Designing an antibody Fv against the tail terminator

The target is the tail terminator: MKPPDLHTLVAHHLAELLGVPVVSTRPEGETAPSKFVRIISTGGAGRYGRVFQGIQLTISSYAGSAATARDLAMQVDEAMNGLPVSPLPVSKVTGNTPSDDPDPQTDQARYSATYQLTTLIS

The starting Fv, with its heavy (HC) and light (LC) chains each numbered sequentially: VH: QVQLVESGGGSVQPGRSLRLSCEASGFTFGINTMHWVRQPPGKGLEWVSSINNNGGETAYADSVKGRFTISRDNARNSLYLQMNSLRLEDTAFYYCAKLPYIHLYLDNVEDYWGQGTLVTVSS VL: QSVLTQPPSASGTPGQRVTISCSGSSSISDDVVFYWYQQLPGTAPKLLIYRDNKRPSGVPDRFSGSRSGTSASLAISGLRSEDEADYYCAATSESNRYAWVFGTGTKVTVL

All structures and outcomes here come from computation rather than measurement.

1. HC Ile31 rests against target Leu9, His12, Pro87 and Leu88. How does the HC Ile31Leu variant bind compared with the starting design, our first incumbent? It is predicted to bind more weakly, so Ile31 stays. No reliable pose emerges, but since both residues are equally large and nonpolar, the position of the branch may matter.

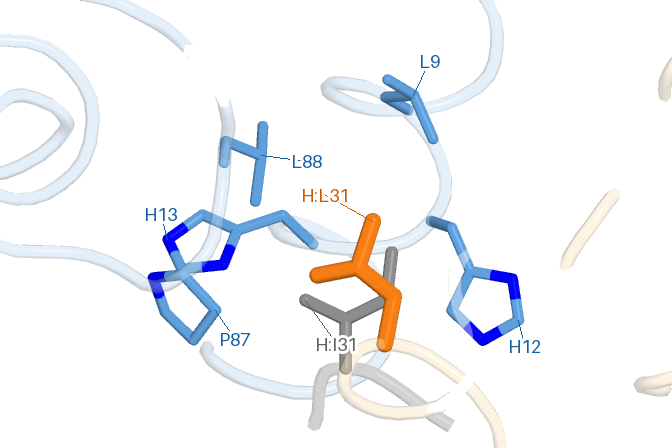
HC Ile31Leu, with the old side chain gray, the new one orange, and target Leu9, His12, His13, Pro87 and Leu88 blue. The close-ups each come from a single predicted structure, whose polar contacts are dashed; only those that persist from model to model count as bonds in the text.

2. HC Leu104, in CDR-H3, lies against Ala11 and His12 on a target helix. Is HC Leu104Arg likely to hurt the interaction? Yes, the predicted loss is large, and the incumbent stands. The variant cannot be placed with confidence; plausibly, a long, charged side chain is ill suited to packing against alanine.

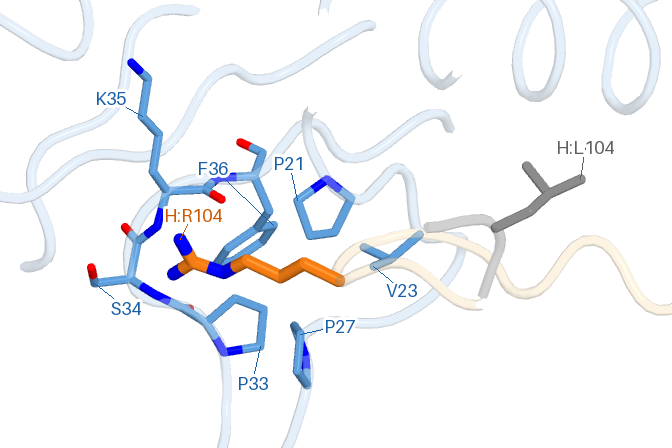
HC Leu104Arg, laid onto the earlier design's pose, with target Pro21, Val23, Pro27, Pro33, Ser34, Lys35 and Phe36.

3. HC His103 covers target Gly19, Val20 and Pro21, and its backbone hydrogen-bonds to that of Val22. Would HC His103Gly help or hurt? It is predicted to hurt badly and is dropped. The modelled pose is uncertain, but glycine removes the side chain and may loosen the backbone that pairs with the target.

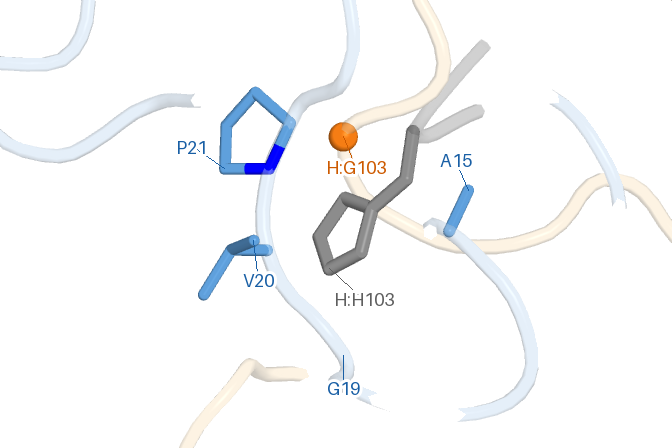
HC His103Gly beside target Ala15, Gly19, Val20 and Pro21.

4. LC Tyr98, in CDR-L3, only grazes target Glu16. Is binding up, down or flat after LC Tyr98Leu? Down, by prediction, so tyrosine remains. There is no dependable pose, and so faint a contact does not explain the loss.

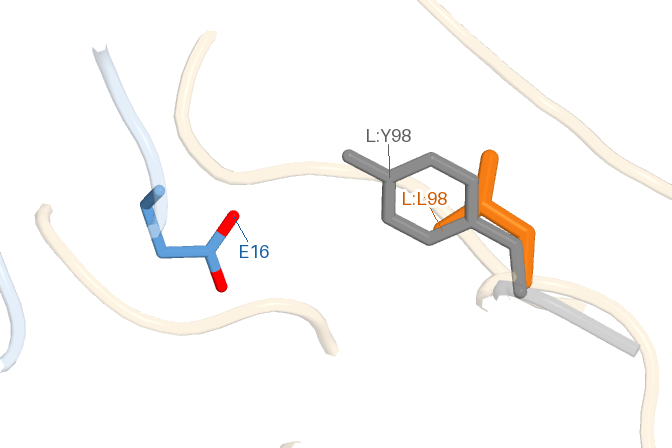
LC Tyr98Leu beside target Glu16.

5. HC Asn32 hydrogen-bonds to target His12, while HC Tyr105 leans on target Pro21 and Val23 and pairs its backbone with Val22 and Ser24. How do HC Asn32Thr and HC Tyr105Ile together affect the favorability of binding? It goes up in the model, and this variant becomes the incumbent. Thr32 packs against His12 in place of the hydrogen bond. Ile105 lets go of Pro21 but keeps Val23 and the backbone pairing. Its beta-branched side chain may suit an extended backbone, though neither substitution can be credited alone.

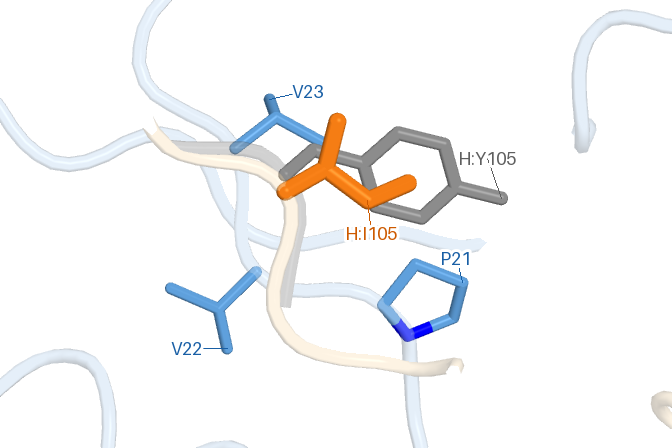
HC Tyr105Ile beside target Pro21, Val22 and Val23.

6. In this incumbent, HC His103 retains its earlier contacts and also hydrogen-bonds to the backbone of target Gly19. How does the HC His103Leu variant compare? It is predicted to bind more tightly and is carried forward. Leucine gives up that bond, keeps the other contacts and reaches target Ala15. Elsewhere, HC Tyr101 gains contact with target His12 and a hydrogen bond to Glu16, while the HC Thr33 backbone loses its bond to Glu16. Given the glycine result, position 103 seems to need bulk, preferably nonpolar to match the target loop.

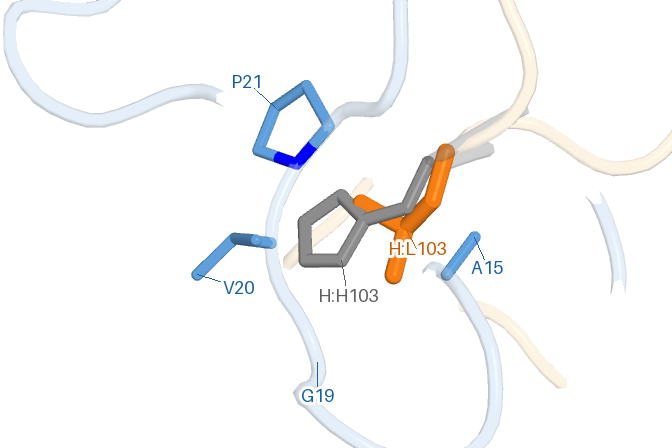
HC His103Leu beside target Ala15, Gly19, Val20 and Pro21.

7. HC Tyr101 now sits against target His12, Ala15 and Glu16, hydrogen-bonding to the last. Is HC Tyr101Phe likely to hurt? No, it is expected to help, and the variant takes over. Phenylalanine still touches Ala15 and Glu16. The glutamate loses its bonds to this residue and LC Tyr98 but regains the HC Thr33 backbone. HC Thr28 and Ile31 settle onto target Pro87, with Ile31 leaving Leu9. Removing the hydroxyl may let CDR-H1 seat more favorably.

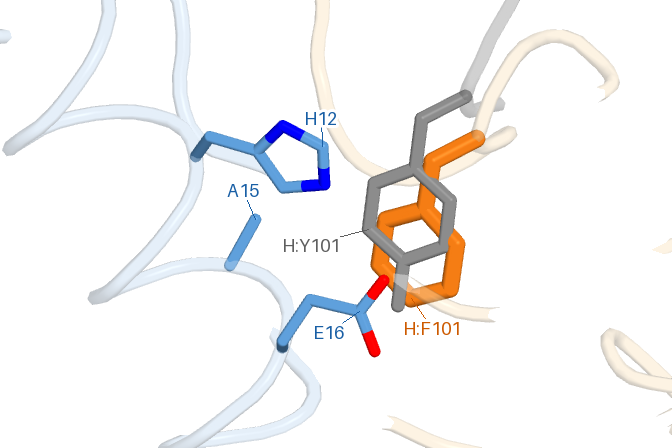
HC Tyr101Phe beside target His12, Ala15 and Glu16.

8. HC Asn53, in CDR-H2, scarcely reaches target Glu16. Would HC Asn53Arg help or hurt? Help, according to the prediction, so arginine joins the incumbent. It hydrogen-bonds to both the backbone and side chain of target His13 and lies along Glu16 and Leu17. Its length probably bridges a gap that asparagine cannot, bringing hydrogen-bond donors to the helix.

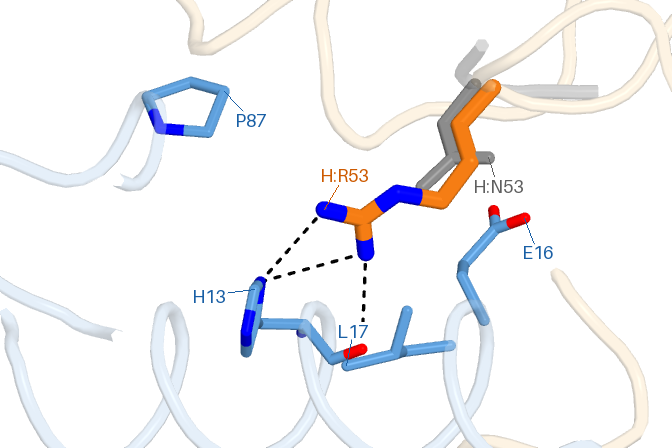
HC Asn53Arg beside target His13, Glu16, Leu17 and Pro87.

9. HC Asp107 brushes target Ser24. Is binding up, down or flat after HC Asp107Glu? Roughly flat in the model, so aspartate stays. Glutamate only skims Ser24 and Thr25, and HC Asn108 loses its hydrogen bond to target Thr8. Extending the same charge at the edge of the interface apparently adds little.

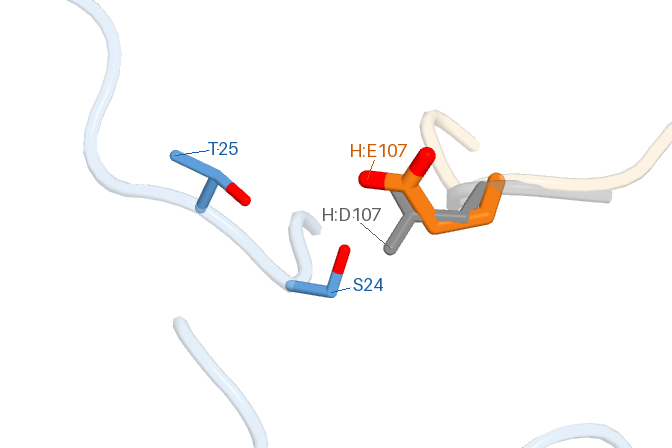
HC Asp107Glu beside target Ser24 and Thr25.

10. HC Phe101 presses on target Ala15 and Glu16. How does HC Phe101Leu affect the favorability of binding? It is computed to go down, and the incumbent holds. Leucine keeps Glu16 but misses Ala15, although HC Thr32 gains a hydrogen bond to target His12. The smaller side chain probably covers the helix less well than the ring.

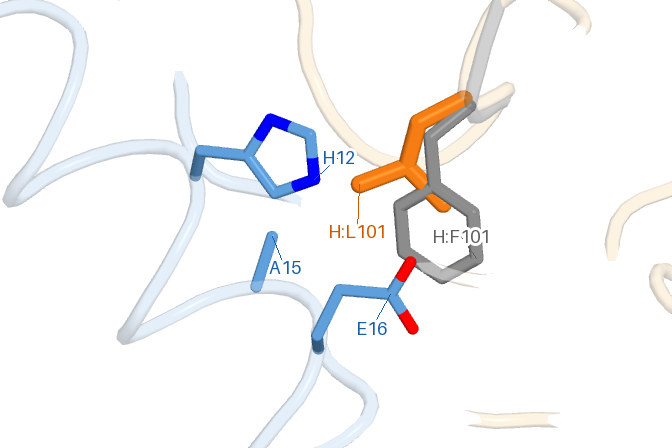
HC Phe101Leu beside target His12, Ala15 and Glu16.

11. HC Gly30, in CDR-H1, makes only glancing contact with target Pro87. How does the HC Gly30Glu variant bind? About as well as the incumbent, by prediction, so it is not adopted. Glutamate does pack against Pro87, but proline offers its charge no partner, which may be why the added contact brings no clear gain.

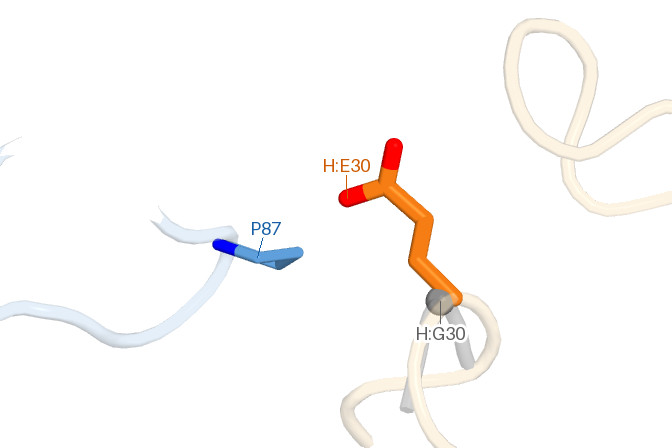
HC Gly30Glu beside target Pro87.

12. HC Phe101 still lies over target Ala15 and Glu16. Is HC Phe101Met likely to hurt? Yes, predicted binding weakens, and phenylalanine is retained. Methionine touches both residues, but contacts shift around it. HC Asp107 and Glu110 gain hydrogen bonds to target Ser24 and His12 respectively, and HC Ile31 trades target His13 for Leu9. HC Thr28 comes off target Pro87, and HC Thr32 off His12. A rigid ring may hold the interface together better than a flexible chain.

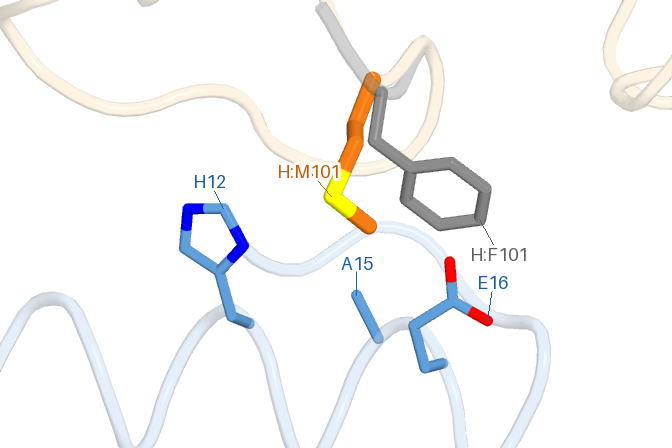
HC Phe101Met beside target His12, Ala15 and Glu16.

13. HC Leu103 now contacts target Gly19, Val20 and Pro21, with its backbone bonded to Val22. Would HC Leu103Ile help or hurt? Neither, really, in the prediction, so leucine stays. Isoleucine preserves these contacts and adds target Ala15. Unlike position 31, this site seems to accept either branching pattern.

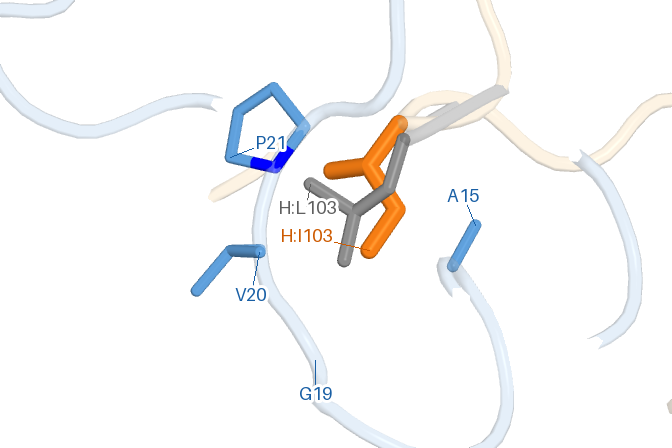
HC Leu103Ile beside target Ala15, Gly19, Val20 and Pro21.

14. HC Thr33 hydrogen-bonds to target Glu16 through backbone and side chain, and HC Leu106 nestles against target Thr8, Ala11 and Ser24. Is binding up, down or flat after HC Thr33Ser with HC Leu106Asn? Far down, as modelled, and neither is kept. Serine preserves the Glu16 bonds, whereas asparagine leaves Ala11 and hardly meets Thr8 or Ser24. Also lost are the packing of HC Ile31 and Thr32 against target His13 and His12, and the HC Asn108 bond to Thr8. Losing nonpolar packing at 106 seems the likelier cause, but the substitutions are not tested separately.

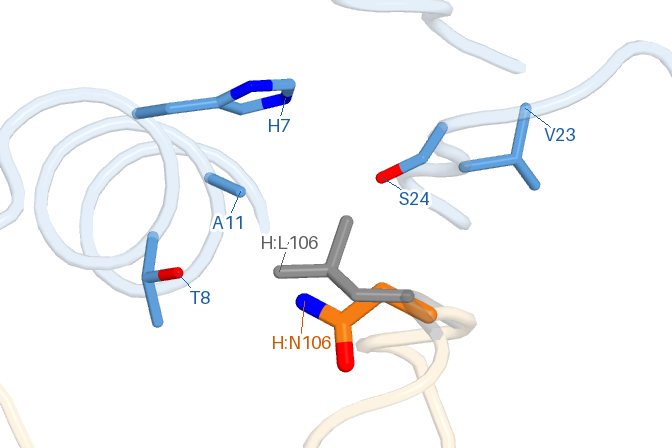
HC Leu106Asn beside target His7, Thr8, Ala11, Val23 and Ser24.

The best design overall carries HC Asn32Thr, Asn53Arg, Tyr101Phe, His103Leu and Tyr105Ile. Its interface is confidently modelled, and it is predicted to bind far better than the start.

Its sequence is: VH: QVQLVESGGGSVQPGRSLRLSCEASGFTFGITTMHWVRQPPGKGLEWVSSINRNGGETAYADSVKGRFTISRDNARNSLYLQMNSLRLEDTAFYYCAKLPFILLILDNVEDYWGQGTLVTVSS VL: QSVLTQPPSASGTPGQRVTISCSGSSSISDDVVFYWYQQLPGTAPKLLIYRDNKRPSGVPDRFSGSRSGTSASLAISGLRSEDEADYYCAATSESNRYAWVFGTGTKVTVL

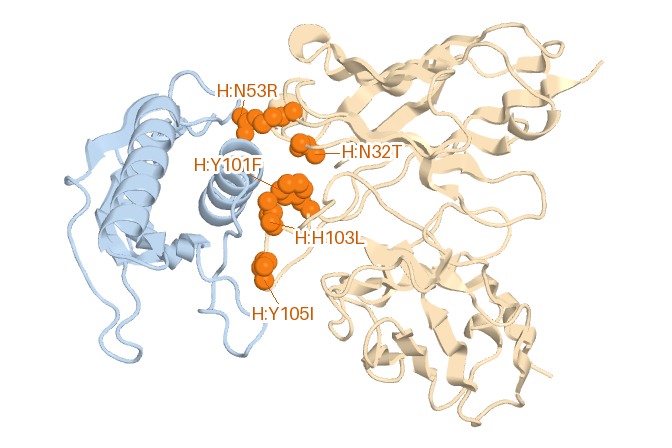
The whole final complex, with the target pale blue, the binder pale orange and side chains that differ from the start as orange spheres.

Against this target, the predictions favor a largely nonpolar CDR-H3 face. HC Phe101, Leu104 and Leu106 cover the target helix from Thr8 to Glu16. Leucine or isoleucine at HC 103 covers the following loop, while the backbones of HC 103 and Ile105 pair with target Val22 and Ser24. Alongside, HC Thr28, Ile31 and Thr32 pack over the target's His12 and Pro87 region. Polar groups suit places with a partner: HC Thr33 at target Glu16, HC Arg53 at His13 and HC Asn108 at Thr8.

The predictions disfavor leucine at HC 31 or LC 98, and tyrosine, leucine or methionine in place of HC Phe101. They weigh most heavily against glycine at HC 103, arginine at HC 104, and HC Ser33 combined with Asn106. Glutamate at HC 30 or 107 offers no clear predicted benefit.